# Varying a minibinder against a PEP-CTERM protein

The target was a PEP-CTERM protein-sorting domain-containing protein from Verrucomicrobiota, possibly just one domain of it. The site consisted mostly of loops and strands, mixing hydrophobic and acidic side chains, and the binder was a 63-residue helical minibinder.

Target sequence: MKKLFLLLPLLTLGAIGVQAQGYVLESNVDVNIPSPWTDVPIYDALSGLPLGSSYYAQLYAGVAGINNDSLLTAVDAVDQYHAFLDAAPGDFLVGEVMINGVAVGATATLQVRVWPVTFASWAAAYSAALNDPSIHVGKSALFQQVLGAAGSNTAIAANPGFVTFTISSVPEPSAIGLGLLGFGMLLARRRR

Starting binder: SEERIKELQEELYDLQLAFGNGGAAKNEKFKALTPEEKEEKGQELLKELKELIKEEEKKKKKQ

Every structure and outcome here is a model's prediction, untested by experiment. Each variant was built from and compared with the parent sequence, meaning the best design so far. Mutations always refer to the binder.

## Glu36 to Gln, Lys50 to Gln

In predicted binding, this pair was a step backward. In helix 3, Glu36 had only grazed target Gln80, while Lys50 lay against target Trp37 and formed salt bridges with Asp39 and Asp91. The variant could not be placed reliably. Losing that positive charge may have mattered, though neither mutation was tried alone.

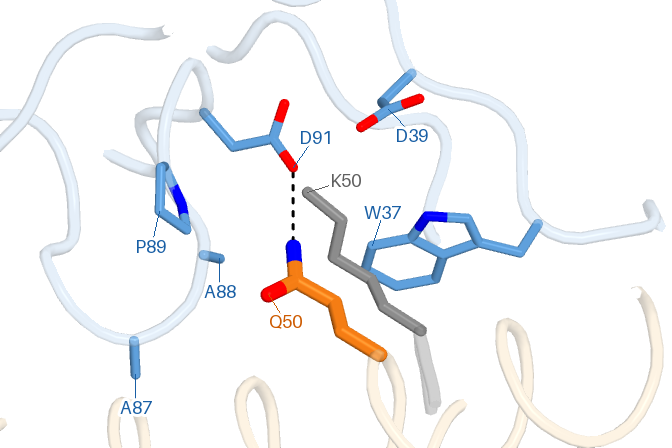
Lys50 to Gln near target Trp37, Asp39 and Asp91, with the old side chain gray, the new one orange and target residues blue. Here and below, any dashes link polar atoms that lie close in one sampled model; the text goes by what most predictions agree on, which may be fewer bonds.

## Leu17 to Thr, Gly20 to Trp, Leu46 to Lys

The model predicted impaired binding and left the pose uncertain. Leu17 and Gly20 had been marginal contacts, but Leu46, in helix 3, had nestled among target Val29, Trp37, Ala88 and Asp91. Lysine plausibly suited that largely hydrophobic patch poorly.

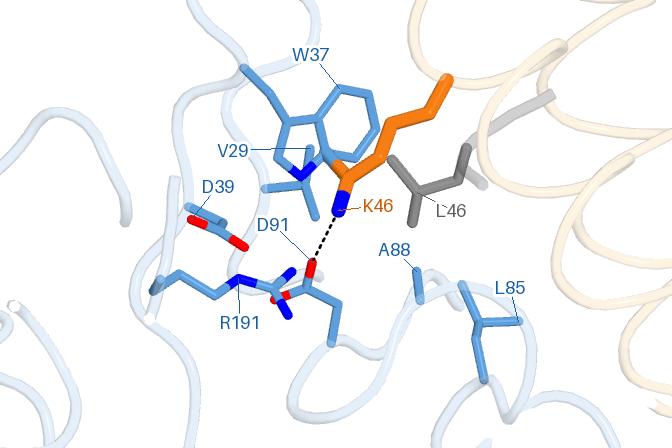
Leu46 to Lys, with target Val29, Trp37, Ala88 and Asp91.

## Gly20 to Arg, Ala24 to Glu, Pro35 to Ile

This variant was a predicted regression, with no dependable pose. Gly20 and Pro35 had lain by target Tyr81, and Ala24 near target Glu96. Replacing glycine and proline can disturb a backbone, and neighboring glutamates can repel, but the cause remained open.

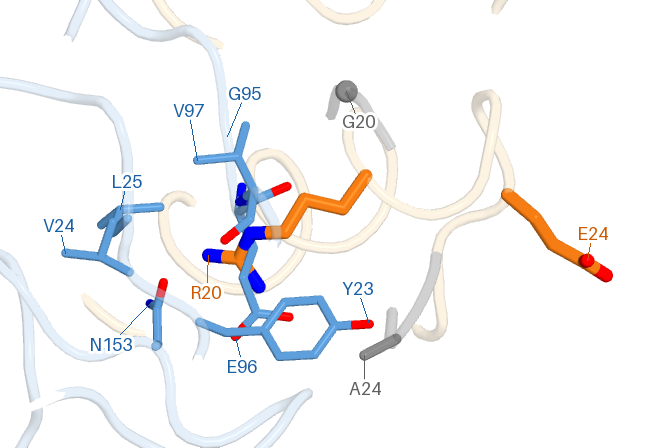
Gly20 to Arg and Ala24 to Glu, laid onto the parent's pose near target Tyr23, Leu25 and Glu96.

## Leu46 to Glu

The variant's modelled binding underperformed the parent's, and its placement was unresolved. This lone mutation put a negative charge where leucine had met target Val29, Trp37 and Asp91, suggesting a cost for burying an acid beside another acid.

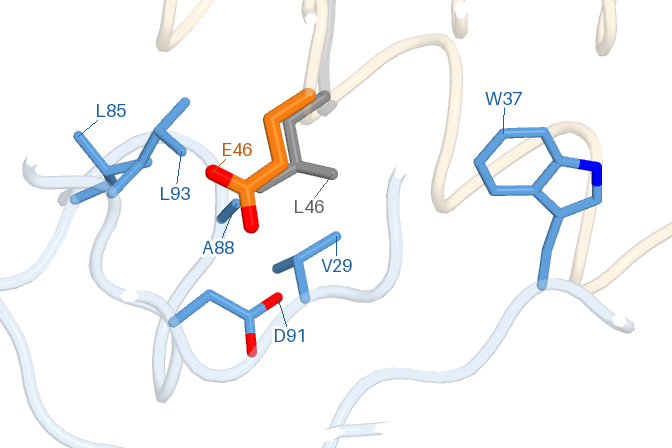
Leu46 to Glu among target Val29, Trp37 and Asp91.

## Asn21 to Arg, Leu46 to Ala

For predicted binding, this was neither a clear gain nor a loss, although the pose was uncertain. Asn21, in a loop, had only brushed target Glu96. Position 46 apparently tolerated a smaller nonpolar residue better than a charge, unless the arginine compensated. The starting design remained the parent.

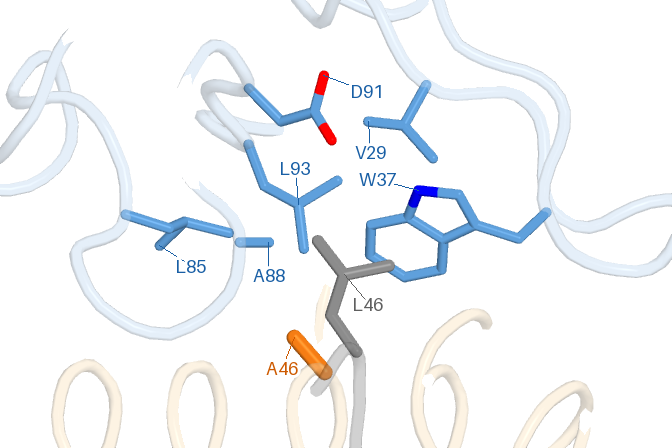
Leu46 to Ala among target Val29, Trp37 and Leu93.

## Gln9 to Lys, Glu39 to Phe

The model predicted greatly improved binding, and both mutations were carried forward. In helix 1, Lys9 kept glutamine's contact with target Ile33, added Val31 and hydrogen-bonded to the Ser35 backbone. In helix 3, Glu39 had hardly reached the target, whereas Phe39 rested on target Tyr81 and Leu85, natural partners for an aromatic ring. Either mutation could have driven the gain.

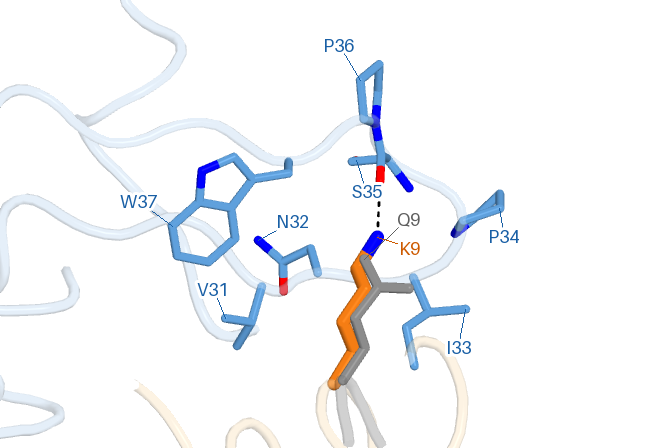
Gln9 to Lys beside target Val31, Ile33 and Ser35.

## Lys47 to Ile, Leu49 to Met

This pair was a large predicted regression, without a trustworthy pose. In helix 3, Lys47 had leaned on target Ala87 and Leu49 on target Trp37. Both replacements were hydrophobic, so those contacts did not readily explain the drop.

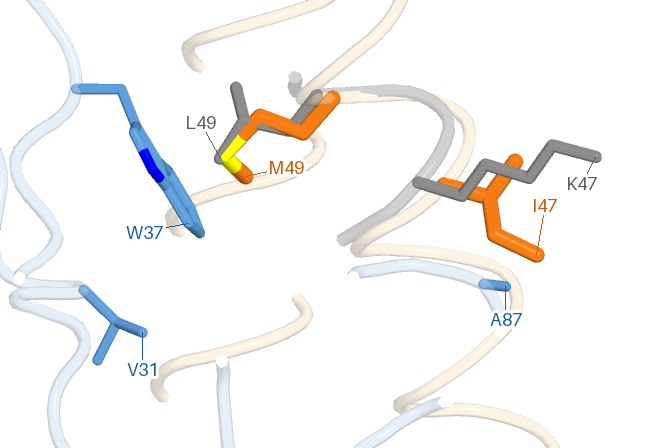
Lys47 to Ile and Leu49 to Met, with target Val31, Trp37 and Ala87.

## Phe19 to Met, Asn21 to Thr

The variant's predicted binding outperformed the parent's, making it the new parent sequence. At the end of helix 1, Phe19 had by now touched only target Val94; Met19 also reached Tyr81 and Leu93, perhaps through its flexibility. Thr21 preserved asparagine's backbone hydrogen bond with target Glu96, and binder Gln16 gained one to the Val94 backbone.

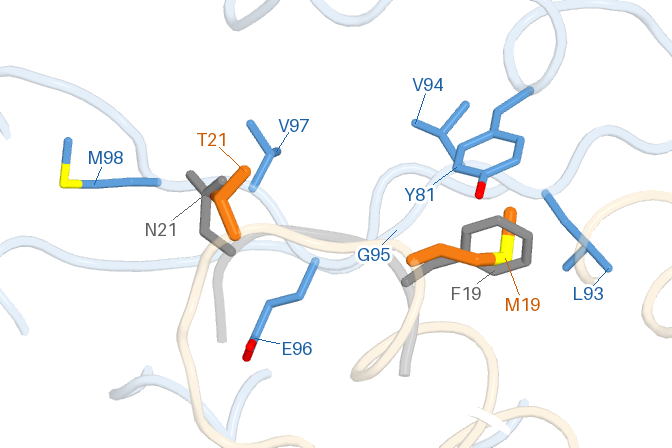
Phe19 to Met and Asn21 to Thr along target Tyr81, Leu93, Val94 and Glu96.

## Pro35 to Asn, Lys47 to Gln

In modelled binding, this was a long step backward. Both positions kept their target partners, Tyr81 and Ala87 respectively. Helix 1 shifted its contacts, however: binder Tyr13 lost a hydrogen bond to target Gly151, and Gln16 switched from target Val94 to Ser27 and Val29. The cost may have been indirect.

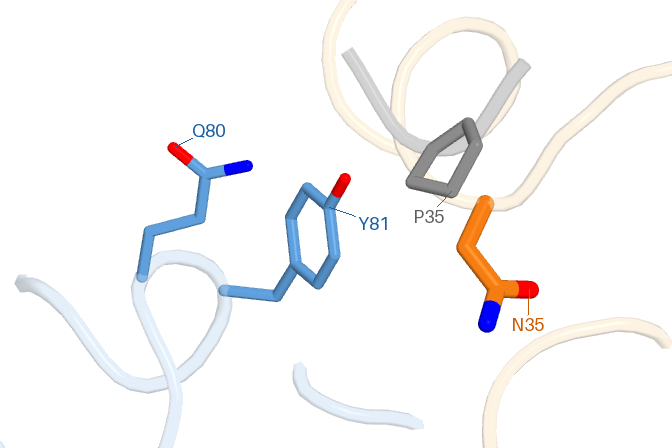
Pro35 to Asn beside target Gln80 and Tyr81.

## Lys29 to Asp

The model predicted improved binding, and the mutation was kept. Neither residue at this helix 2 position made lasting contact with the target. Binder Gln16 traded its hydrogen bond to target Val94 for contact with Gly95, which offered no clear explanation.

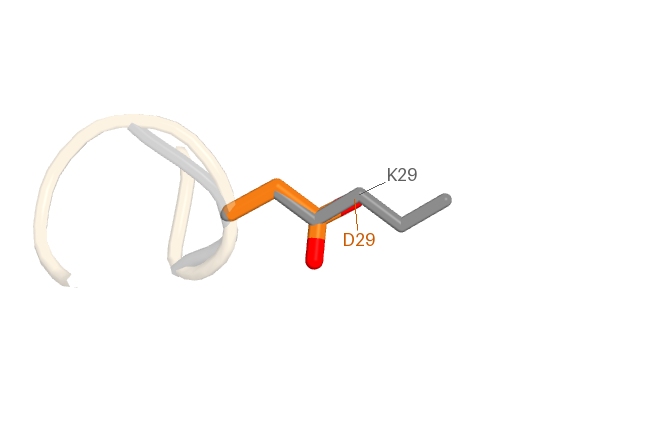
Lys29 to Asp, with no target residue close enough to draw.

## Lys9 to Gln, Tyr13 to Gln, Ile53 to Arg

This trio was a predicted improvement and became the parent sequence. The restored Gln9 hydrogen-bonded to the target backbone at Val31 and Asn32 instead of Ser35. Gln13 gave up tyrosine's hydrogen bonds to target Gly151 and Asn153 but formed one with Asn32. Arg53 kept isoleucine's contact with target Trp37 and added a salt bridge to Asp39.

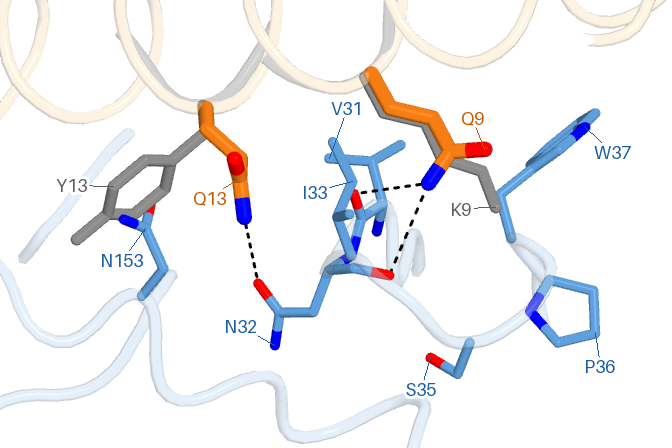
Lys9 to Gln and Tyr13 to Gln near target Val31, Asn32 and Asn153.

## Gln16 to Ile, Gly42 to Met, Lys50 to Ile

The variant's predicted binding fell far below the parent's, and no convincing pose emerged. Gln16 had rested on target Leu25 and Leu93, with Gly42 just reaching Leu85 and Leu93. Methionine may have crowded that spot, while Ile50 could not reproduce lysine's salt bridges.

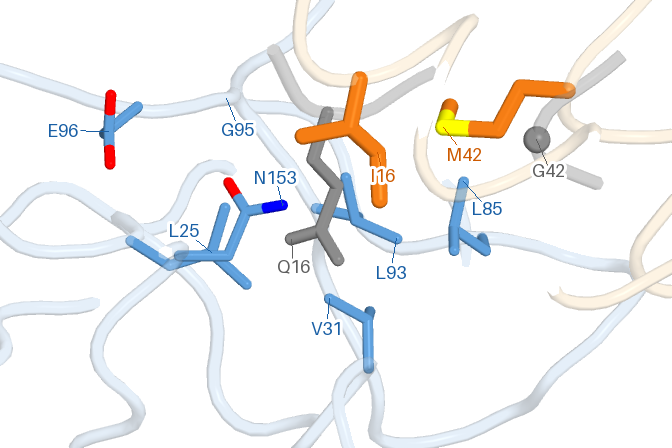
Gln16 to Ile and Gly42 to Met near target Leu25, Leu85 and Leu93.

## Gln13 to Met, Gln16 to Tyr

In predicted binding, this was a major step backward. Met13 lost glutamine's hydrogen bond to target Asn32 and found no steady partner. Tyr16 met target Val31, abandoning Leu25, Leu93 and a backbone hydrogen bond with Glu96. Helix 1 seemed to have slipped from its seat.

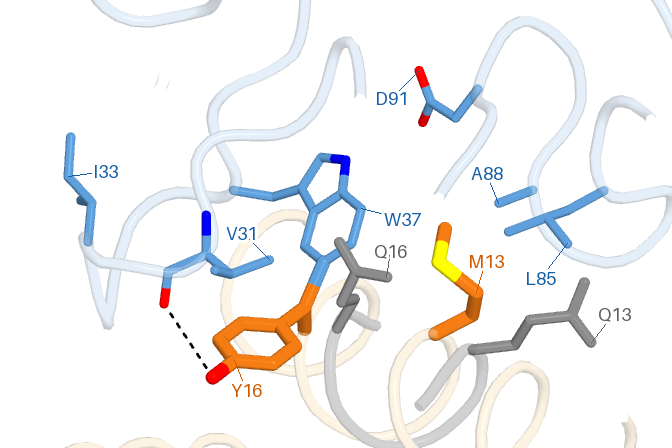
Gln13 to Met and Gln16 to Tyr, with the old binder laid onto the new pose near target Val31, Ile33 and Trp37.

## Arg53 to Gln

The model predicted impaired binding. Gln53 still touched target Trp37 and even hydrogen-bonded to it, but the salt bridge to Asp39 was gone. As a lone mutation, this suggested that arginine's charge pairing was worth more than the new hydrogen bond.

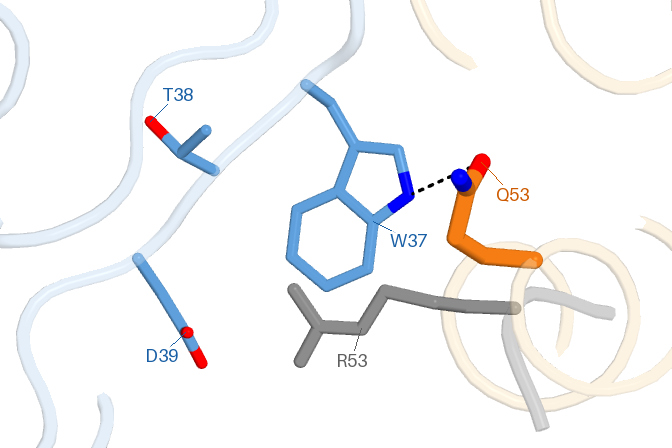
Arg53 to Gln beside target Trp37 and Asp39.

## Gly42 to Asn, Leu46 to Phe, Arg53 to Lys

This variant was a steep predicted regression. Asn42 gained a hydrogen bond to the target's Leu93 backbone, and Phe46 added target Leu85 to leucine's contacts. Lys53 stayed on target Trp37 but missed Asp39 despite its charge. That loss, or crowding by the two larger residues, may have outweighed the additions.

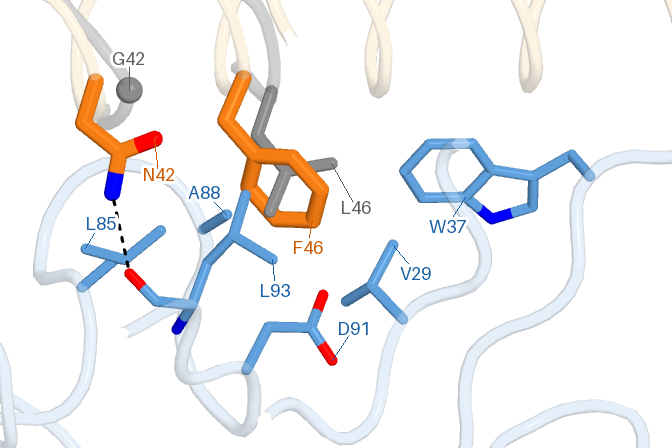
Gly42 to Asn and Leu46 to Phe among target Trp37, Leu85 and Leu93.

## The final design

The best design combined Tyr13 to Gln, Phe19 to Met, Asn21 to Thr, Lys29 to Asp, Glu39 to Phe and Ile53 to Arg. Its predicted binding far exceeded the starting binder's, with a confidently modelled interface.

Final binder: SEERIKELQEELQDLQLAMGTGGAAKNEDFKALTPEEKFEKGQELLKELKELRKEEEKKKKKQ

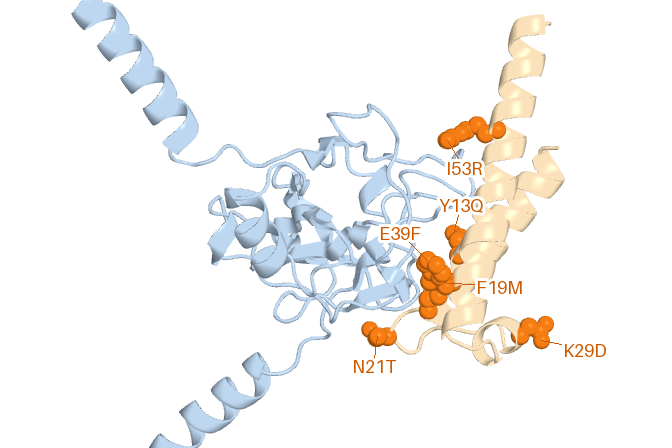
The final complex, with the target pale blue, the binder pale orange and side chains that differ from the start as orange spheres.

## What this target wants

The predictions favored a mix of nonpolar and basic residues around target Trp37: binder Leu46 and Leu49 for packing, with Lys50 and Arg53 reaching target Asp39, and Lys50 also Asp91. Around target Tyr81, they favored hydrophobic Met19 and Phe39. Glutamines at binder positions 9, 13, 16 and 43 combined packing with hydrogen bonds, mostly to the target backbone.

The predictions argued against a charge at position 46, especially an acid, and against shortening Arg53. Variants replacing binder Gln16, Gly20, Pro35, Gly42, Lys47 or Lys50 also consistently fared worse, though always alongside other mutations, so those warnings are less certain.